The surface this antibody Fv covered on its target, a YqcC-like domain-containing protein from Vibrio, was mostly helical and rich in acidic side chains, with small hydrophobic patches, a neighbouring loop and the C-terminal tail.

Target sequence: MANNQQMKVFLEQLTGQMRVLQLWQSTRPDKHLLESNQPFAVDTLQPHEWLQWIFIPKMADLIEREMPLPTGFCLTPYFEESWKSNHEYHELIDLIRAIDEECA

Starting Fv: VH: EVQLVQSGAEVKKPGESLKISCKGSGYDFTKRYIGWVRQMPGKGLEWMGIIFPGGSFTRYSPSFQGQVTISADKSITTAYLQWSSLKASDTAMYYCARVIGYSGGLGLGLWGQGTLVTVSS VL: DIVMTQTPLSSPVTLGQPASISCRSSQSLLSVVGRNRLSWLQQRPGQPPRLLIYEASKRFSGVPDRFSGSGAGTDFTLKISRVEAEDVGVYYCMQGYQDPSTFGGGTKVEIK

This is the structural model for those sequences.
Amino acid sequence: MANNQQMKVFLEQLTGQMRVLQLWQSTRPDKHLLESNQPFAVDTLQPHEWLQWIFIPKMADLIEREMPLPTGFCLTPYFEESWKSNHEYHELIDLIRAIDEECA
Amino acid sequence: EVQLVQSGAEVKKPGESLKISCKGSGYDFTKRYIGWVRQMPGKGLEWMGIIFPGGSFTRYSPSFQGQVTISADKSITTAYLQWSSLKASDTAMYYCARVIGYSGGLGLGLWGQGTLVTVSS
Amino acid sequence: DIVMTQTPLSSPVTLGQPASISCRSSQSLLSVVGRNRLSWLQQRPGQPPRLLIYEASKRFSGVPDRFSGSGAGTDFTLKISRVEAEDVGVYYCMQGYQDPSTFGGGTKVEIK
């Protein structure tokens, strides 16, 4: 409802910003790299790859199927640490903060 | 009950090392940022840096980068602020504070009682 | 670094009268999703600071409703509708928009 509509807007903004910043990939990583059991696939994926190939598709699928969104996950600390020297990613971090706040 | 309890007051000499502590209880210590704030005698508040204990992720104010070390021990739910060599100008009250929510920028919602550090020869 | 400027430096107030404290930032604190990353703290004499207001206008849990925050972008105001004796202390604004977080210089509220 309001949560799903707002999340759809955030995911669209996130995708758009990743394209502008040249973080959006045209080629999917090998299937086994997407099957990590580690948080954020830290052993196999870069932070932007995890967003593009794991998080965004999973959330978009739930929204498309009108399923409840998960709550209580915490993205922000990982991305703030990963991108602490990348001031150009400030808007991405703002969106990630908003996603966490929406799903609190 | 949710609280932050800091170690007691310290009286030190210039050149000595010091590690003060901030123990969090009543919440998941690994899921919330803890920040450190300095207040020099009669002065305002200064943000020193923050740590996310779940990953030991730290960020420092440029004024404090290389001057102090912020760390945490998840097993005893304790954050630390540490000097390798104290200066008289380090005389101040030091607070730990937990941020609200999951974001490092939302605000400092829960405060420890403070640790007074006095450095004099 | 974002500079936070508070006025007045001191605000002597008659009990039961309102107080108003201003905070101005050197750049906008509005996030890309329209949230103002500005908070207000109170420090009573001899006590640690406590959070009053976050996101410019949201009252923190346990804070009396005589405290209110307003403003957006670069200009923010904390109001106390009727000052009580327990409101004596120093009030700070703080930005959480970018690292390092920075505080205003403080405004001392005292009873005259």
């Amino acid at each position: 409802m309001a949560n799903n509509q707002q999340m759809k807007v955030f995911l669209e903004q996130l995708t758009g910003q990743m394209r502008v910043l040249q973080l959006w990939q045209s080629t999917r990583p090998d299937k086994h790299l997407l099957e990590s059991n580690q948080p954020f696939a830290v052993d196999t994926l870069q932070p932007h790859e995890w967003l593009q190939w794991i998080f965004i598709p999973k959330m978009a699928d739930l929204i498309e199927r009108e399923m409840p969104l998960p709550t209580g996950f915490c993205l922000t600390p990982y991305f703030e640490e990963s991108w602490k020297s990348n001031h150009e990613y400030h808007e991405l971090i703002d969106l990630i903060r908003a996603i966490d706040e929406e799903c609190a | 009950e949710v609280q932050l309890v800091q170690s007691g007051a310290e009286v030190k000499k210039p050149g000595e090392s010091l590690k003060i502590s901030c123990k969090g209880s009543g919440y998941d210590f690994t899921k919330r940022y803890i920040g450190w704030v300095r207040q020099m005698p009669g002065k305002g508040l200064e943000w020193m840096g923050i740590i996310f204990p779940g990953g030991s992720f730290t960020r420092y104010s440029p004024s404090f980068q290389g001057q102090v070390t912020i760390s945490a021990d998840k097993s005893i739910t304790t954050a630390y602020l540490q000097w390798s060599s104290l200066k008289a100008s380090d005389t101040a009250m030091y607070y730990c504070a937990r941020v609200i929510g999951y974001s490092g920028g939302l605000g400092l919602g829960l405060w420890g009682q403070g640790t007074l550090v006095t450095v004099s020869s | 670094d974002i500079v936070m400027t508070q006025t007045p430096l001191s605000s002597p107030v008659t009990l039961g009268q309102p107080a108003s404290i201003s905070c101005r930032s050197s750049q906008s604190l509005l996030s890309v999703v329209g949230r103002n990353r500005l908070s207000w703290l109170q420090q009573r004499p001899g006590q640690p600071p406590r959070l009053l207001i976050y996101e410019a206008s949201k009252r923190f849990s346990g804070v009396p409703d005589r405290f209110s925050g307003s403003g957006a972008g670069t200009d923010f105001t904390l109001k106390i509708s009727r000052v009580e004796a327990e409101d004596v202390g120093v009030y700070y604004c703080m930005q959480g928009y970018q690292d390092p977080s920075t505080f205003g210089g403080g405004t001392k509220v005292e009873i005259k």

All the structures and binding effects here came from computational prediction, and none was measured in a lab. I mark binder residues H: or L: for the heavy or light chain, numbered sequentially along each, and leave target residues unprefixed. Each mutant was made from the best design so far, the working design, and compared with it.

Benchmarked against the starting Fv, H:F57L + L:S31T + L:Y97M ranked far lower for predicted binding. H:F57 had rested on P77 and E81, L:Y97 had hydrogen-bonded to the target's H90, and L:S31 had only grazed D94. The mutant could not be placed reliably on the target, so blaming the two lost aromatic rings is an inference.

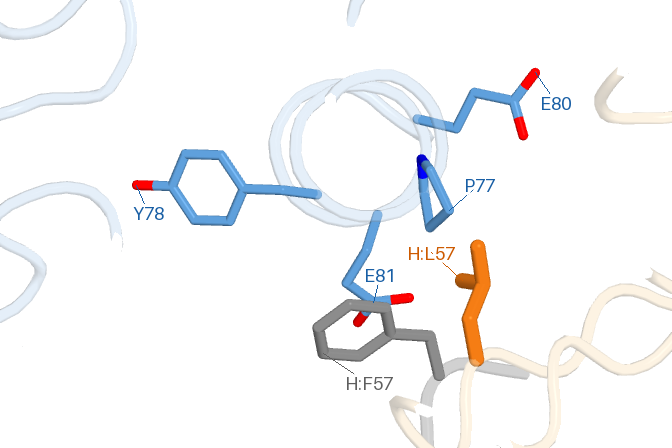
H:F57L beside P77, Y78, E80 and E81, with the old side chain gray, the new one orange and target residues blue. Throughout, dashed lines are the polar contacts of just the one model drawn; the text follows the consensus of the predictions, so the two can differ.

My read on H:R59K + L:R35S + L:R37N was a large predicted loss in affinity, with no dependable complex. H:R59 had lain against E80, and both light-chain arginines had formed salt bridges with E101. Short, neutral replacements plausibly left that carboxylate uncompensated beside the acidic L:E55.

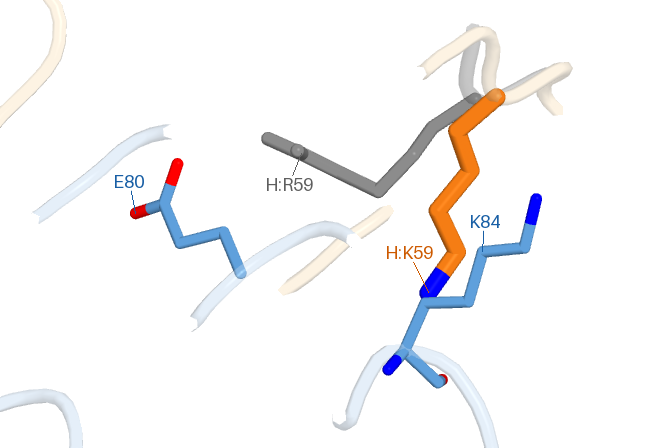
H:R59K near E80 and K84, overlaid on the earlier pose.

Between the working design and H:T58S + L:V33Y, the better predicted binder was the working design, by far. H:T58 had hardly reached E81, whereas L:V33 had nestled against F10 and A98. No reliable pose emerged, but I suspect tyrosine was too bulky for that patch.

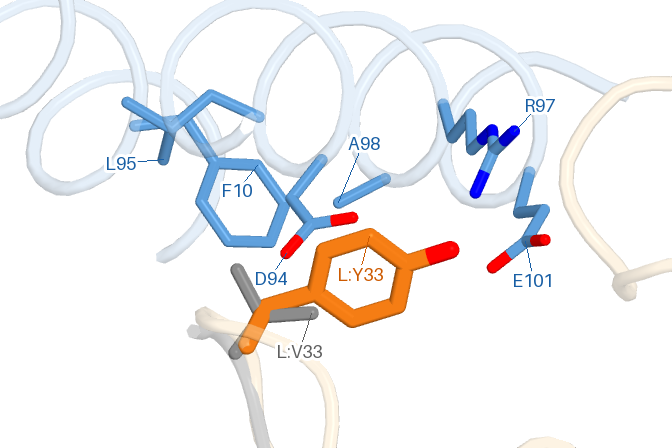
L:V33Y near F10, L95 and A98, overlaid on the earlier pose.

With H:Y33T + H:S103Y, expected affinity fell sharply. H:Y33 had covered P77 and hydrogen-bonded to E80, a reach threonine lacks, while the small H:S103 had sat against R97. Either size change could have hurt, and the mutant's placement was too uncertain to tell.

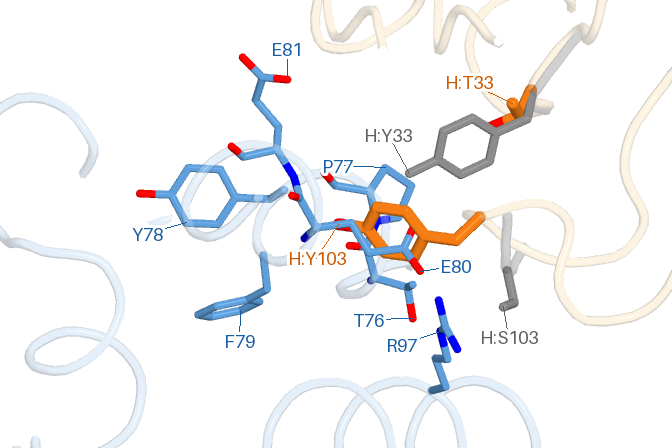
H:Y33T + H:S103Y near P77, E80 and R97, overlaid on the earlier pose.

Against the working design, H:F57I + L:V33W ranked far lower for modelled binding and gave no trustworthy pose. It took the ring away from P77 and E81 and put a very large one where valine had met F10 and A98. Lost packing and crowding were both plausible.

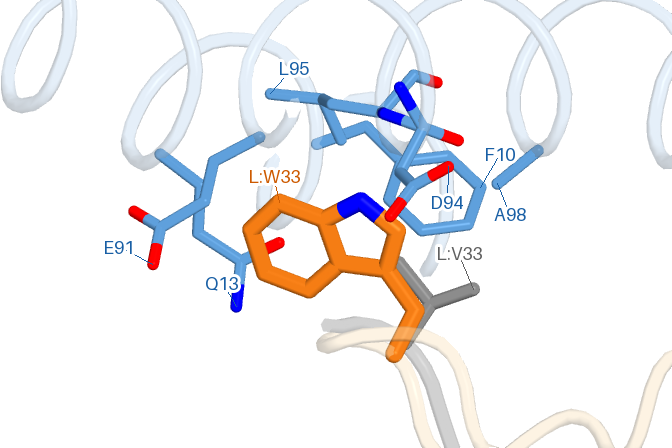
L:V33W with F10, D94, L95 and A98.

I read H:Y102S + L:V33F as a large loss in predicted affinity, again without a settled pose. H:Y102 had leaned on C74 and A104, which serine would struggle to match. All three aromatics at L:33 had now fared badly, consistent with limited room, though none was tried alone.

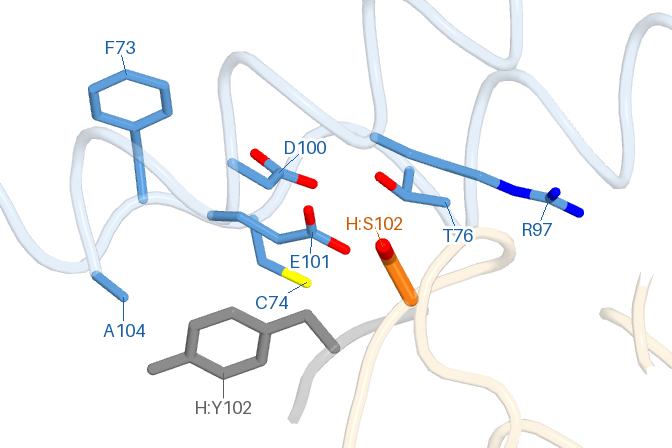
H:Y102S near C74, D100 and A104, overlaid on the earlier pose.

Of the working design and H:V99T + H:Y102K, the mutant was the better predicted binder. Where tyrosine had touched C74 and A104, H:K102 hydrogen-bonded to the backbones of T71, F73 and C103 and lay along C74 and D100. A lysine ammonium group can donate to several carbonyls at once, apparently tying loop and tail together here. H:K31 also gained a bond to the G72 backbone. Neither residue at H:99 made steady contact, so lysine is the likelier cause, though it was not isolated. Both substitutions were carried forward.

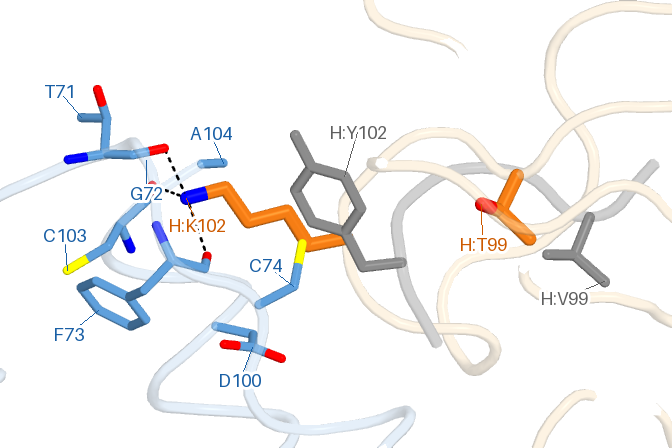
H:V99T + H:Y102K with T71, F73, C74, D100 and C103.

Once the binder carried H:T58I + H:L106Q + L:R35K, its predicted affinity rose. H:I58 gave up a marginal touch on E81, and H:Q106 stayed against E101, where an amide may suit better than leucine. L:K35 kept the E101 salt bridge but dropped arginine's contacts with A98 and E102. Meanwhile H:R59 moved its salt bridge from E80 to E81 and bonded to the E80 backbone. These trades singled out no cause, and all three substitutions joined the working design.

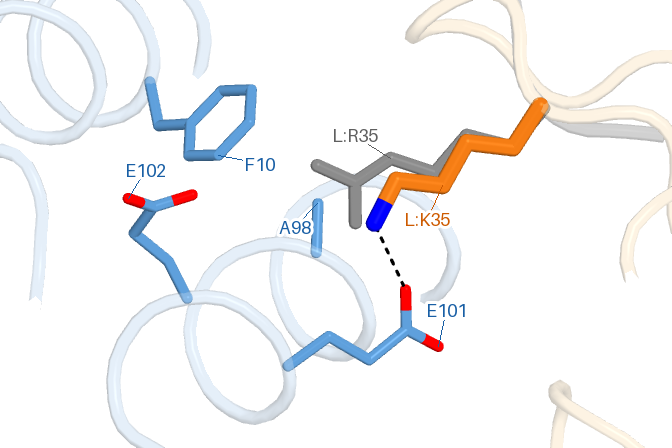
L:R35K with F10, A98, E101 and E102.

Compared with that design, H:S56Y + H:F57Y + H:Q106R ranked lower for predicted binding. H:Y56 gained packing on F40, P77 and Y78, and H:Y57 kept phenylalanine's partners. H:R106 left E101 for a salt bridge with E80 but approached the positive R97, and H:S103 lost its packing against E101. Those costs may have outweighed the added contacts.

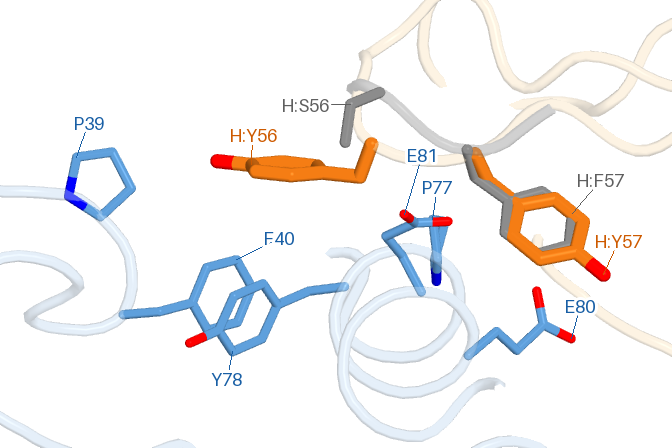
H:S56Y + H:F57Y with F40, P77, Y78, E80 and E81.

My reading of H:F52R + H:Q106R + L:V33L was a large predicted drop in affinity. H:R52 touched T76 in place of phenylalanine's C74 and P77, H:R106 again sat near R97, and L:L33 extended onto D94 and L95. The pose shifted, pulling H:Y33 off P77 and breaking the bond from H:K31 to G72. New contacts elsewhere apparently did not compensate.

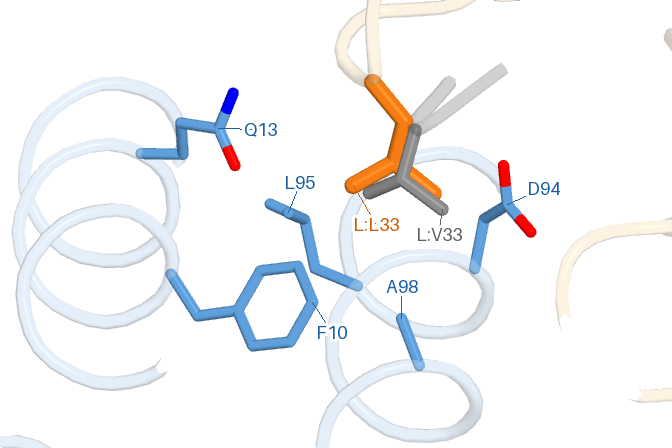
L:V33L with F10, D94, L95 and A98.

Between H:F57I + H:K102Y and the working design, predicted binding strongly favored the working design. The mutant, which had no reliable pose, gave up lysine's backbone hydrogen bonds along with the ring over P77, E80 and E81. That fitted the earlier results at both positions without separating them.

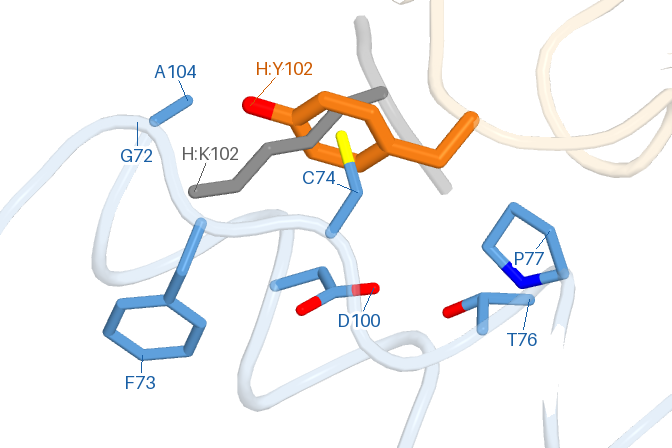
H:K102Y with F73, C74, D100 and A104.

With H:F52L + H:S103D + L:Y97E, modelled affinity fell steeply and the pose became uncertain. H:F52 had covered C74 and P77, H:S103 had hydrogen-bonded to E101, and L:Y97 had engaged H90 and R97. Besides removing two rings, the mutant brought two carboxylates toward an acidic face, which probably repelled them.

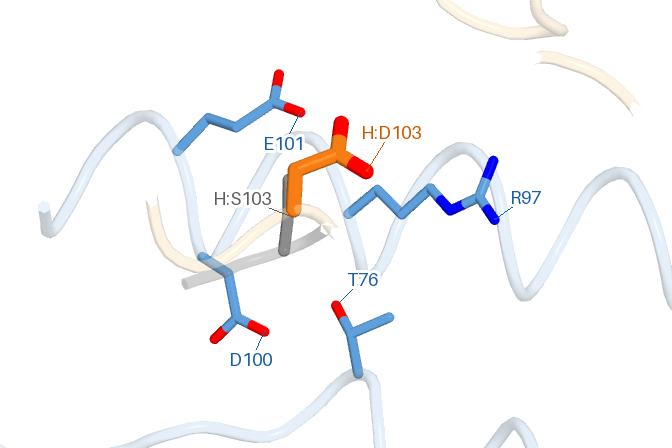
H:S103D near R97, D100 and E101, overlaid on the earlier pose.

Benchmarked against the working design, H:S103D + H:Q106N ranked far lower for computed binding, with no credible complex. Both original residues had touched E101. Aspartate might look like a partner for R97, but it cannot donate a hydrogen bond as serine can, and D100 and E101 lay close by. The shorter asparagine may also have lost its reach.

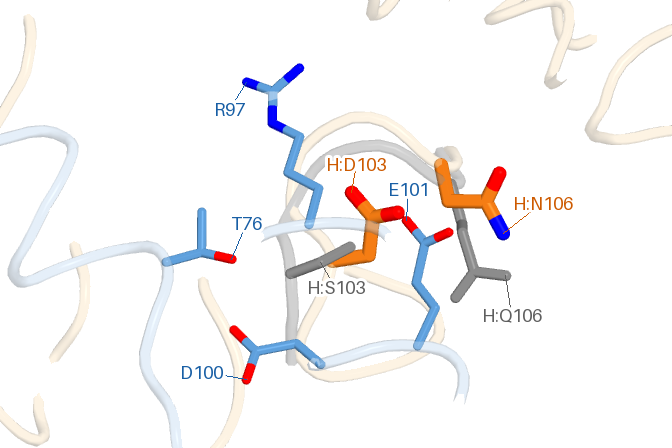
H:S103D + H:Q106N near R97, D100 and E101, overlaid on the earlier pose.

I read H:F57N + H:R59D + H:S103N as a large predicted loss in affinity. It could not be placed with confidence, but charge reversal was an obvious suspect, since H:R59 had paired with E81. Losing the H:F57 ring and enlarging the serine between R97 and E101 could have contributed too.

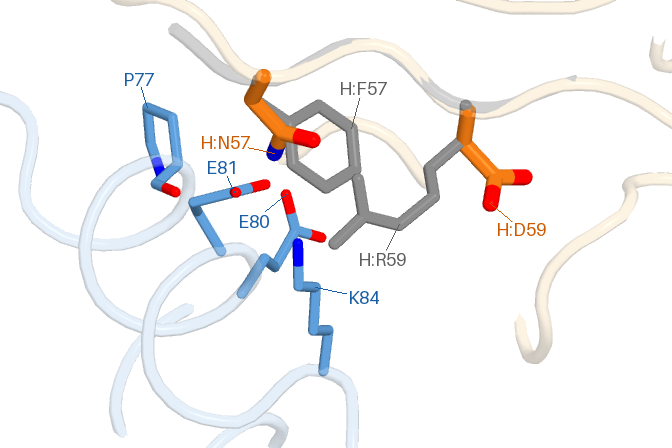
H:F57N + H:R59D near P77, E80, E81 and K84, overlaid on the earlier pose.

Of the working design and H:K31R + H:S56P, the better predicted binder was the mutant. Lysine had bonded to the G72 backbone, and arginine's broader guanidinium reached both T71 and G72. H:P56 settled against E81, which serine had only brushed, and may have stiffened its own loop. Both were kept, with the credit unresolved.

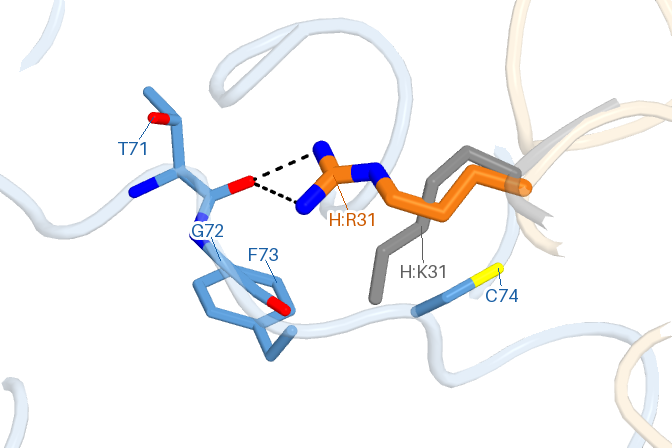
H:K31R with T71, G72, F73 and C74.

When the binder carried H:R31K + L:S31N + L:K35R, its expected affinity fell. H:K31 lost the T71 bond, L:N31 skimmed D94 just as serine had, and L:V32 lost its backbone bond to D94. L:R35 regained the E102 salt bridge, which seemingly did not make up for those hydrogen bonds.

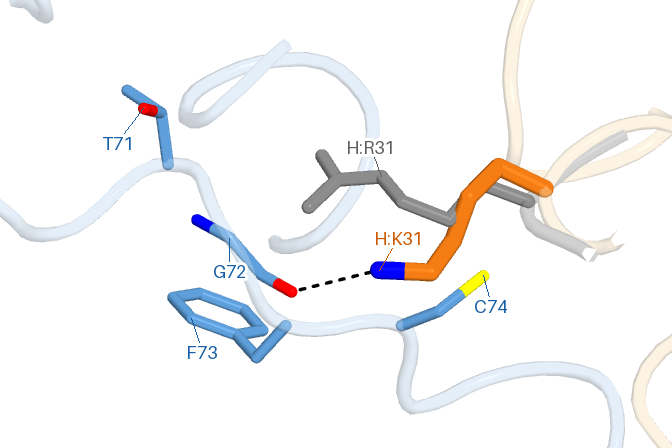
H:R31K with T71, G72, F73 and C74.

Against the working design, H:F52M + L:V32L ranked far lower for predicted binding. Methionine kept P77 but lost C74, and H:K102 stopped packing against F73. L:L32 traded valine's packing on E91 and D94 for Q17, while L:S31 and L:R37 gained polar contacts with D94. Looser packing around C74 may have mattered, but the contacts did not fully explain so large a drop.

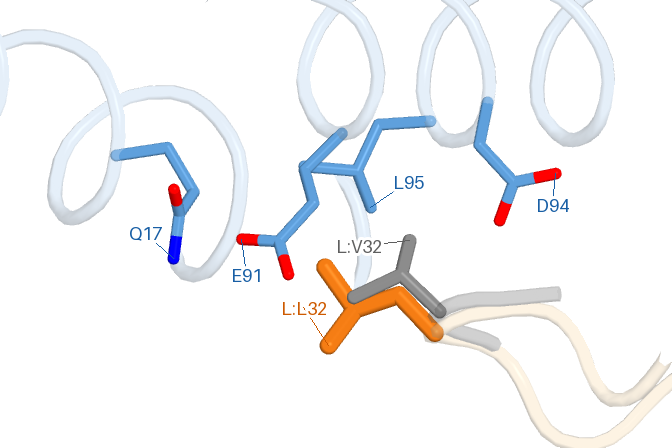
L:V32L with Q17, E91, D94 and L95.

The best design overall carried H:K31R + H:S56P + H:T58I + H:V99T + H:Y102K + H:L106Q + L:R35K. It ranked far above the start for predicted binding, with a confidently modelled interface.

Final Fv: VH: EVQLVQSGAEVKKPGESLKISCKGSGYDFTRRYIGWVRQMPGKGLEWMGIIFPGGPFIRYSPSFQGQVTISADKSITTAYLQWSSLKASDTAMYYCARTIGKSGGQGLGLWGQGTLVTVSS VL: DIVMTQTPLSSPVTLGQPASISCRSSQSLLSVVGKNRLSWLQQRPGQPPRLLIYEASKRFSGVPDRFSGSGAGTDFTLKISRVEAEDVGVYYCMQGYQDPSTFGGGTKVEIK

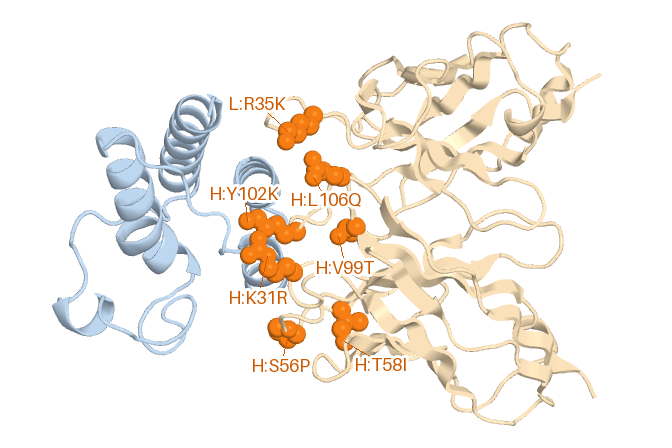
The final complex, with the target pale blue, the binder pale orange and the substituted side chains as orange spheres.

For this target, the predictions favored long, positive hydrogen-bond donors facing the backbone of the T71 to F73 loop, namely H:R31 and H:K102. They favored aromatics at H:Y33, H:F52 and H:F57 across C74, P77, E80 and E81, with H:P56 and a positive H:R59 alongside. Around E101, they preferred basic L:K35 and L:R37 with neutral, polar H:S103 and H:Q106. Compact valines at L:32 and L:33 suited the patch formed by F10, L95 and A98.

Since substitutions always came in groups, the warnings are patterns rather than isolated effects. The predictions disfavored removing the heavy-chain rings around P77, enlarging either valine, stripping positive charge from around E101, placing acids at H:59 or H:103, and putting arginine at H:106 beside R97.